Target, a YheE family protein from Bacillales: MMTHFTYQPFLSKQTRRREYRISFFYKGQLYNGIYHYDGQIDWDERPDEADIKKLTTQVHEFMLFHVYDA

Starting design, an antibody Fv: VH: QVQLQQSGAELVKPGASVKLSCKASGYDFDLSPMHWVKQRPGQGLEWIGEINPEDGDTNYNQIFEGKATLTVDKSSTTAYLQLSSLTSEDSAVYYCARSFGKVKYLDYWGQGTSVTVSS VL: DIVMTQSPSSLTVTAGEKVTMTCKSSQSLLDKKNLTNKLTWYQQIPGQPPKLLIYWADARFSGVPDRFTGSGSGTDFTLTISSVQAEDLAVYYCQNSYTSPITFGVGTKLELK

The predicted pose of the binder on its target:
């Protein structure tokens, strides 16, 4: 369960699209990264392999529900 | 809620052109590329291409280059598919479908427009 | 282009049975950056447009019943329906959502007896 999820838009010079700096807590650990226009995440620190797919999917679903399908 | 409403069935002659429409509502039209998919009777699905409404940027399946032209009208939140030099091979149902950014899965689909090319 | 091969081409089952169908891609669909498999499943009920069921191999789209389960990795993927219902009569398509051009399998037709 992600808590304290925040996202801040910026204009990416590489893609020329709006992308988001994201931040949240999961199981007491802080995660930060960039959610890209293609749904990929560049993590500031790569999550453990056991978690990365789940976290990537949960962030993607948050962005769809709260930002893009609002 | 997201809705994609397509134009009505078309009966056209070989050699003609047709322009199909897909009216989008319930989301920010500029944020989500629109895709077009062809389905011939009793057959599978073929991706035609996509257009980004924000800047009109297009990406076509190579097999539809020269056949299909994708455009948008942002003011009416409508996407268009134009098919040129129609032949019987173009008889199909044509769907519009939306994606999120550059993700390549299609989450909402229009109801489809039937195009019949007959002499 | 990535070729998507589905099997079987058709299935006939009774309501309540478990159904499994497969999709094989000609190259890996695994995005190693986030370890997501870019494989999509659609349901197409006769006379209707396709509907998104599962994205990224195993993520159910909003509103999809939990009897639909996607699994697999790399080049080999499976869609399972744990207890088939009458409304599940459809053709099921898999799709390469890894790279352009978007390509689809030819479908698996599910029929009830």

The site spans a helical stretch of the target from Ile52 to Asp69, strand residues including Arg17 and Gly39 to Trp43, and loop residues including Tyr37, Asp38 and Arg46. Binder residues are always marked heavy or light, and unmarked residues belong to the target. Numbering runs sequentially along each chain, without an antibody scheme.

Nothing here is measured: the structures are computed, and each change in binding reflects how a model scores that variant's interface. Every step is made from the best design so far and compared with it, and replacements carry forward only where stated.

What does heavy D57T do in CDR-H2?

Prediction: Computed binding stays about the same. Heavy Asp57 only grazes Arg17, and threonine makes no lasting contact. Heavy Asp55 loses its salt bridge to Arg17, but heavy Asn52 and heavy Glu54 gain contacts with that arginine, which may compensate.

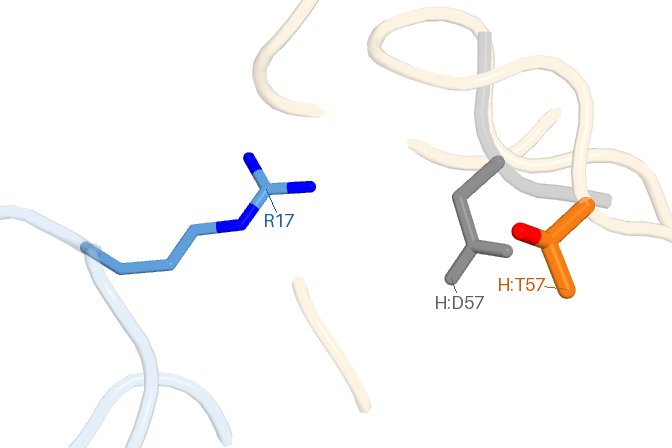
Heavy D57T beside Arg17, with the old side chain gray, the new one orange and the target's residues blue. In every panel, a dashed line is a polar contact in that particular model; some don't hold up in repeat predictions, and the text doesn't count them.

How do heavy L31I and light N34Y fare together?

Prediction: Computed binding goes down sharply. Heavy Ile31 rests against Tyr68 just as the leucine does. The larger change is in CDR-L1, where light Asn34 hydrogen-bonds to the Ile41 backbone and lies against Thr56. Tyrosine gives up both, instead touching Gln40 and hydrogen-bonding to Asp42, while light Lys32 and light Lys33 lose contacts. This points toward the tyrosine, though the pair cannot prove it.

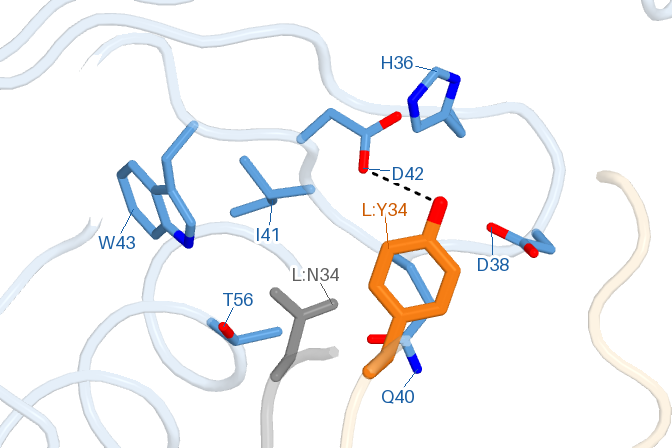
Light N34Y among Gln40, Ile41, Asp42 and Thr56.

What follows from heavy F100L and heavy V103R in CDR-H3?

Prediction: The variant is far inferior by the score. Heavy Phe100 touches Tyr35, His60, Leu64 and Tyr68, whereas leucine keeps only Leu64 and Tyr68. Arginine replaces the lightly engaged heavy Val103, hydrogen-bonding to Tyr35 and pressing against Asp38, Gly39 and His60. Its bulk may crowd this spot, but the two effects are not separated.

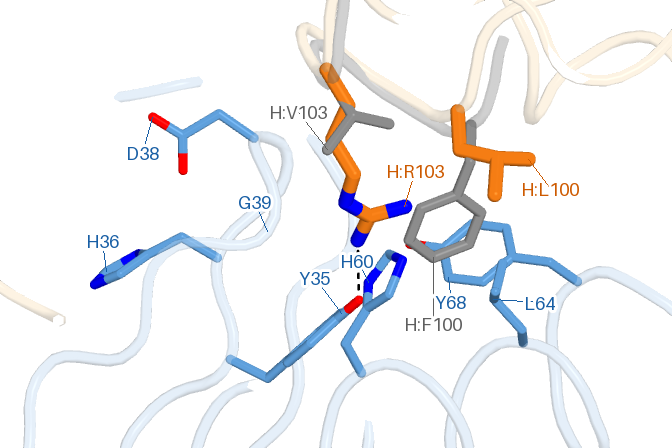
Heavy V103R and heavy F100L with Tyr35, Asp38, His60, Leu64 and Tyr68.

How does the design respond to heavy Y105L with light Y55R?

Prediction: The pair is predicted to be very damaging. Heavy Tyr105 hydrogen-bonds to His60, which leucine cannot do. Light Tyr55, a framework residue, lies against His60 and Glu61 and hydrogen-bonds to the latter. Arginine forms a salt bridge with Glu61 but leaves His60. The histidine thus loses both partners, a plausible cause of the drop.

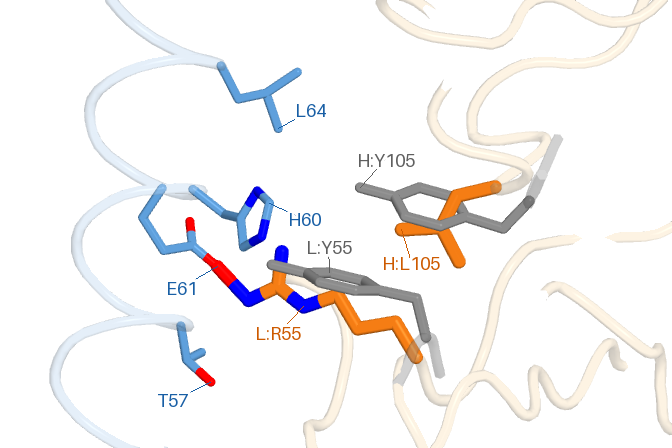
Light Y55R and heavy Y105L near Thr57, His60, Glu61 and Leu64.

What about heavy G101A with light Y55H?

Prediction: These replacements are predicted to be tolerated, with no real gain. The added methyl of heavy Ala101 meets Tyr37, which glycine hardly reaches. Light His55 stays against Glu61 but loses the tyrosine's hydrogen bond and its contact with His60. Either a smaller ring suffices here or the alanine offsets a loss.

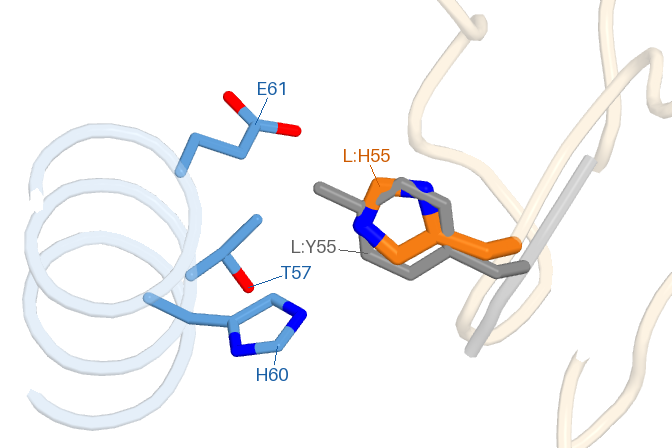
Light Y55H beside Thr57, His60 and Glu61.

What is the effect of heavy V103H?

Prediction: It is predicted to weaken binding greatly. Where valine only skims the surface, histidine presses on Asp38, Gly39 and His60 and hydrogen-bonds to the Asp38 backbone. Light Lys33 also loses its hydrogen bond to Gln40. As with arginine, added contacts accompany a poorer result, suggesting too little room for a large polar side chain.

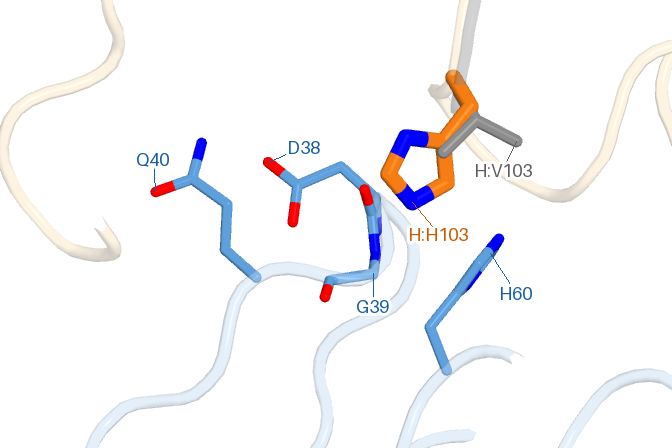
Heavy V103H with Asp38, Gly39, Gln40 and His60.

Where do heavy L31K and heavy V103A lead?

Prediction: The variant is about level by the score. Heavy Lys31 keeps the leucine's contact with Tyr68 and adds a backbone hydrogen bond to Tyr37, but brings positive charge near Arg18. Heavy Ala103 touches Asp38 more closely than valine does, and its acceptance fits the idea that this position suits small residues.

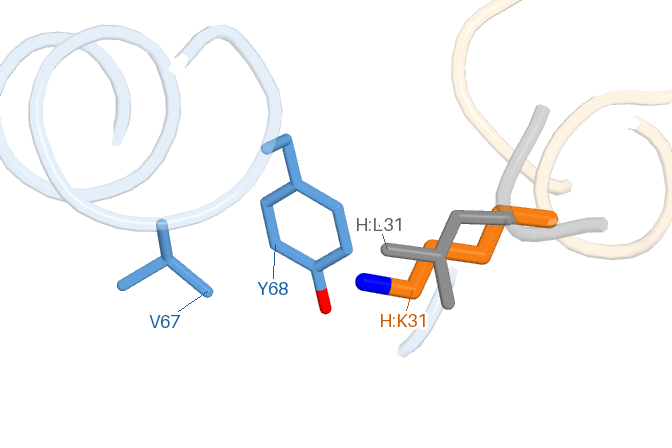
Heavy L31K next to Val67 and Tyr68.

What happens with heavy E54D and heavy D57Y?

Prediction: Computed binding hardly moves. Though shorter than glutamate, heavy Asp54 preserves the salt bridge with Arg17 and also rests against it. Heavy Tyr57 finds no stable partner in place of the aspartate's faint contact. Either acid appears able to serve Arg17 from heavy position 54.

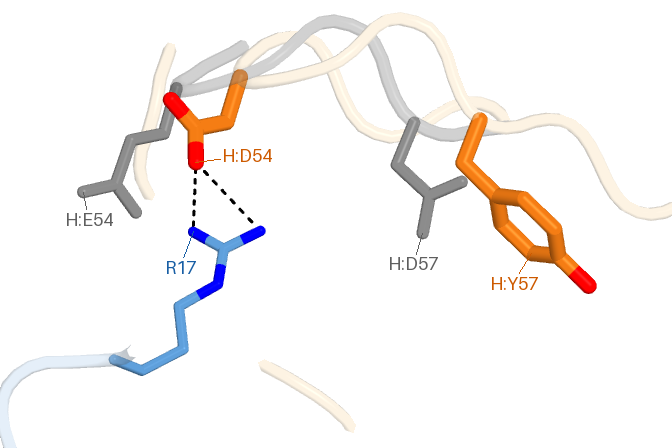
Heavy E54D and heavy D57Y near Arg17.

What does light N34Y do alone?

Prediction: Computed binding goes down steeply, so this replacement is enough to account for the earlier drop with heavy L31I. Tyrosine again trades the Ile41 backbone and Thr56 for Gln40 and Asp42. Light Lys32 loses its backbone hydrogen bond to Arg46, and light Lys33 its bond to Gln40. The compact asparagine seems to seat the loop between strand and helix in a way the ring cannot.

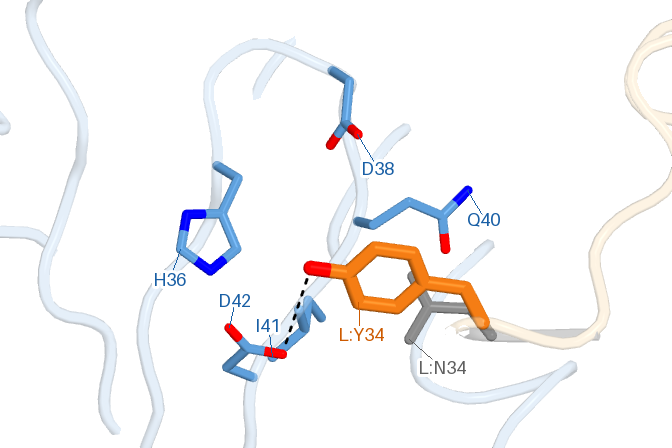
Light N34Y, with the old binder laid onto the new pose, near Gln40, Ile41 and Asp42.

How do heavy R98Q and light Y55S turn out?

Prediction: The design is far inferior by the score. Glutamine lacks the charge that heavy Arg98 uses to pair with Asp69, and serine lacks the ring that light Tyr55 sets against His60 and Glu61. The model cannot place this variant reliably, so its new contacts are unknown and neither replacement can be singled out.

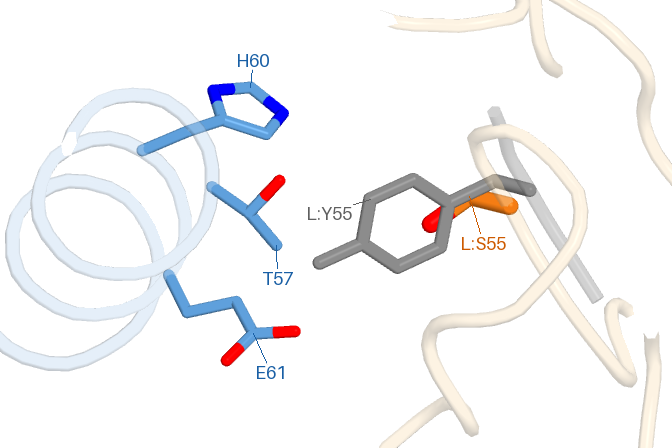
Light Y55S with Thr57, His60 and Glu61.

What comes of heavy P33L with heavy Y105H?

Prediction: Together they are predicted to weaken binding. Heavy Leu33, like the proline, only brushes Tyr37, and heavy His105 retains the tyrosine's hydrogen bond to His60. Elsewhere, heavy Val103 moves against Asp38 and light Lys33 loses its bond to Gln40. These small shifts do not clearly explain the decline.

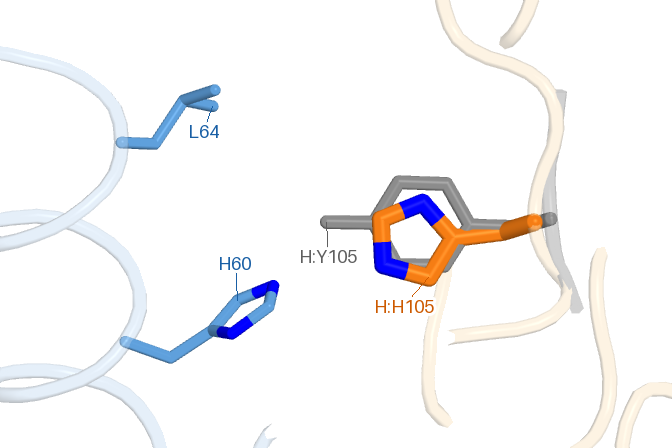
Heavy Y105H beside His60 and Leu64.

How does light K33L fare?

Prediction: The replacement is predicted to be neutral. Leucine gives up the lysine's salt bridge with Asp42 and hydrogen bond to Gln40, yet still lies against Gln40 and keeps the backbone hydrogen bond to Arg46. The positive charge therefore appears dispensable.

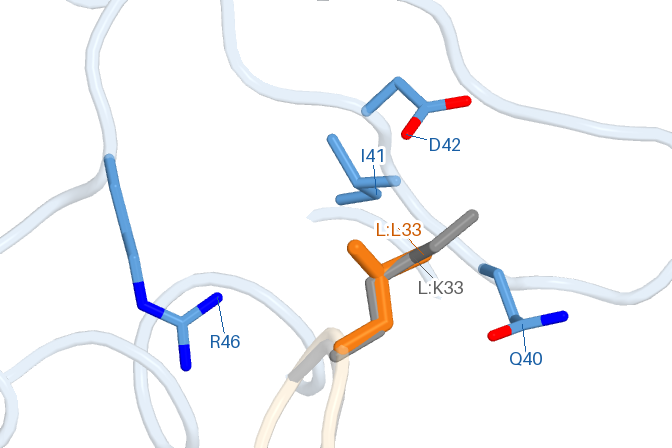
Light K33L among Gln40, Ile41, Asp42 and Arg46.

What do light N34D and light L35R do in combination?

Prediction: Computed binding goes down. Light Asp34 still touches Thr56 but loses the hydrogen bond to the Ile41 backbone, perhaps because aspartate lacks the amide donor of asparagine. Light Arg35 keeps the leucine's contact with Ile52 and drops that with Glu49. Bonds to Tyr37 and Arg46 also disappear. Either replacement could contribute, though losing the Ile41 bond echoes light N34Y.

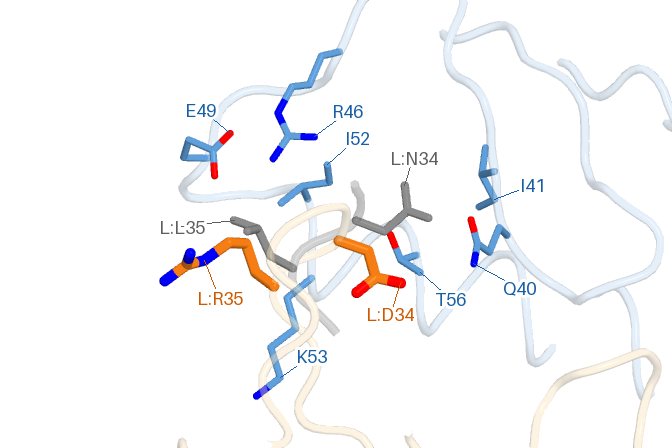
Light N34D and light L35R near Ile41, Glu49, Ile52 and Thr56.

What is the result of heavy D107H?

Prediction: It is predicted to strengthen binding, and it carries forward into the best design so far. Heavy Asp107 sits close to Asp69, placing two negative charges together. Histidine scarcely touches that residue, so relief of repulsion is a likely explanation. Light Phe61 and light Ser62 also gain contact with Phe65, which may help.

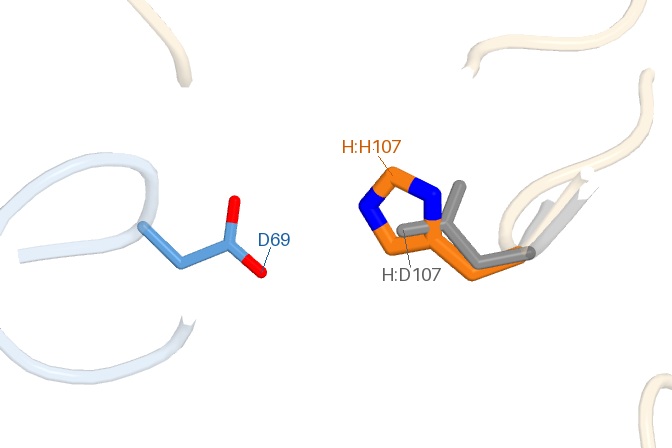
Heavy D107H beside Asp69.

How does the design take heavy K102D with light K33N?

Prediction: The pair is superior by the score, and both replacements are kept. Heavy Asp102 retains the lysine's backbone-to-backbone hydrogen bond with Tyr37 and its contacts with Tyr37 and Asp38, so the contacts show no reason to prefer the reversed charge. Light Asn33 exchanges the Asp42 salt bridge and the Gln40 contacts for hydrogen bonds to Asp42, Arg46 and the Ile41 backbone, while keeping its own backbone bond to Arg46. That network may explain the gain, but neither replacement is tested alone.

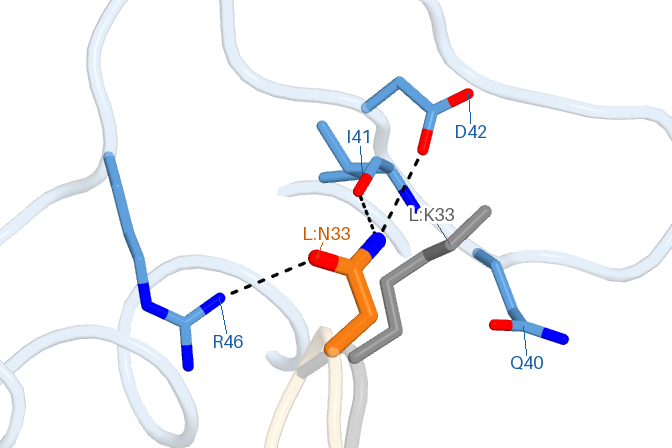
Light K33N with Gln40, Ile41, Asp42 and Arg46.

What changes with heavy P33I and light A59V?

Prediction: Computed binding is essentially unchanged. Heavy Ile33 settles against Tyr37 and light Val59 against Thr57, where proline and alanine make only glancing contact. Heavy Val103 meanwhile loses contact with Asp38. The extra nonpolar surface seems to fit without adding much.

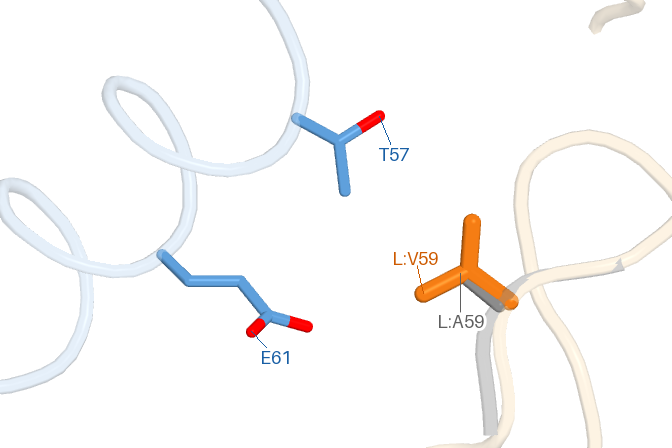
Light A59V near Thr57 and Glu61.

Where do heavy F100A and light T36L leave the design?

Prediction: They are predicted to be advantageous, and both join the best design so far. Heavy Phe100 by now touches Leu64 and Tyr68, and alanine keeps only Tyr68. Light Leu36 rests on Thr56, which the threonine hardly reaches. Heavy His107 gains a hydrogen bond to Asp69, heavy Leu31 meets Val67 and light Asp31 bonds to Gln40, although light Asn33 loses bonds to Ile41 and Arg46. The binder may be settling differently along the helix. The credit cannot be divided, but the large ring appears unnecessary in this setting.

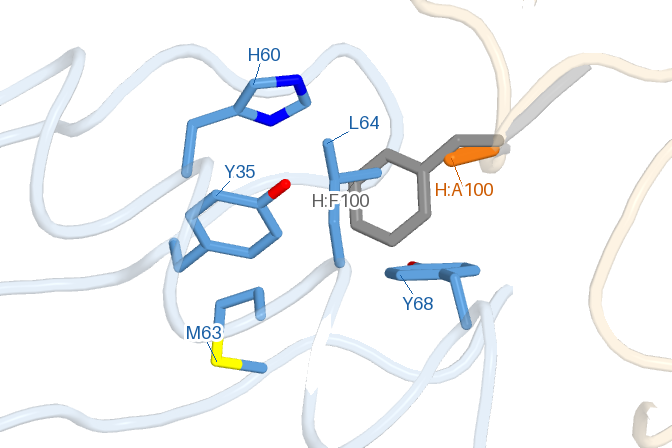
Heavy F100A among Tyr35, His60, Leu64 and Tyr68.

What do light L36M and light D58A bring?

Prediction: The variant is roughly equal by the score and is not kept. Light Met36 holds the leucine's contact with Thr56 and extends to Lys53, while light Ala58 gives up the aspartate's salt bridge with Lys53. Light Asn34 also loses hydrogen bonds to Gln40 and Trp43. New packing around Lys53 may balance these losses.

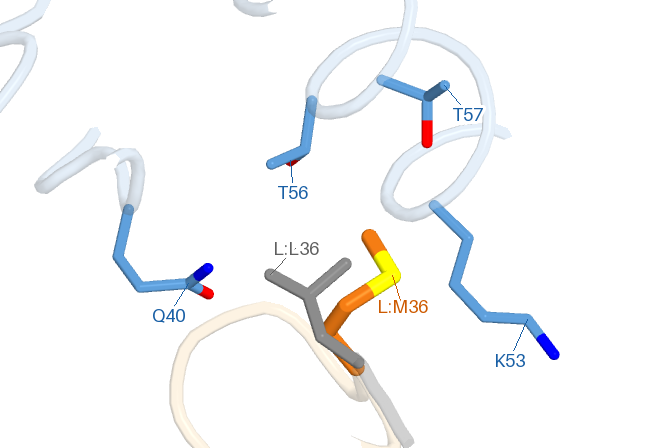
Light L36M near Gln40, Lys53, Thr56 and Thr57.

The best design overall carries heavy F100A, K102D and D107H with light K33N and T36L. Its computed binding is far superior to that of the starting design, and the model is confident in its interface.

Final design: VH: QVQLQQSGAELVKPGASVKLSCKASGYDFDLSPMHWVKQRPGQGLEWIGEINPEDGDTNYNQIFEGKATLTVDKSSTTAYLQLSSLTSEDSAVYYCARSAGDVKYLHYWGQGTSVTVSS VL: DIVMTQSPSSLTVTAGEKVTMTCKSSQSLLDKNNLLNKLTWYQQIPGQPPKLLIYWADARFSGVPDRFTGSGSGTDFTLTISSVQAEDLAVYYCQNSYTSPITFGVGTKLELK

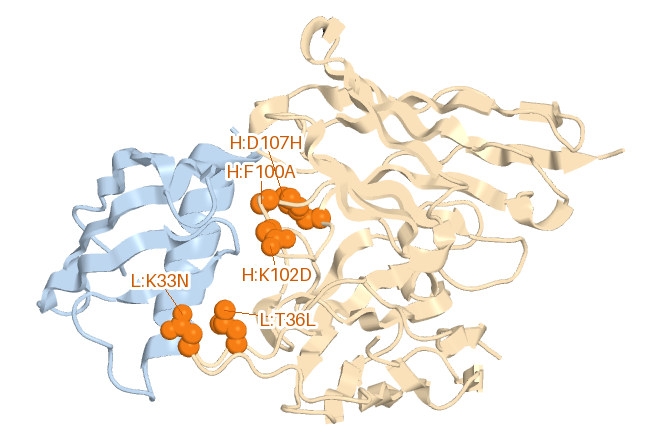
The whole final complex, with the target pale blue, the binder pale orange and the side chains that differ from the start as orange spheres.

What, then, does this target want from a binder?

Between strand and helix, the predictions favor a compact polar CDR-L1. Light Asn34 bonds to the Ile41 backbone, Gln40, Trp43 and Thr56, with light Asn33 serving Asp42 and Arg46. Beside them, leucines at light positions 35 and 36 cover Ile52 and Thr56. Along the helix, the favored design sets aromatic rings around His60: light Tyr55, light Trp56 and heavy Tyr105, though histidine passes at light position 55 in one pairing.

Near Asp69, the predictions favor the positive heavy Arg98 and a histidine in place of the acid at heavy position 107. Heavy Leu31 and heavy Ala100 give Tyr68 nonpolar contact, the acids of CDR-H2 answer Arg17, and heavy position 102 holds Tyr37 through its backbone with either charge.

The clearest things to avoid, by these predictions, are tyrosine at light position 34, a large polar residue at heavy position 103 and negative charge beside Asp69. Paired replacements also caution against removing both tyrosines around His60, or giving up heavy Arg98 together with light Tyr55.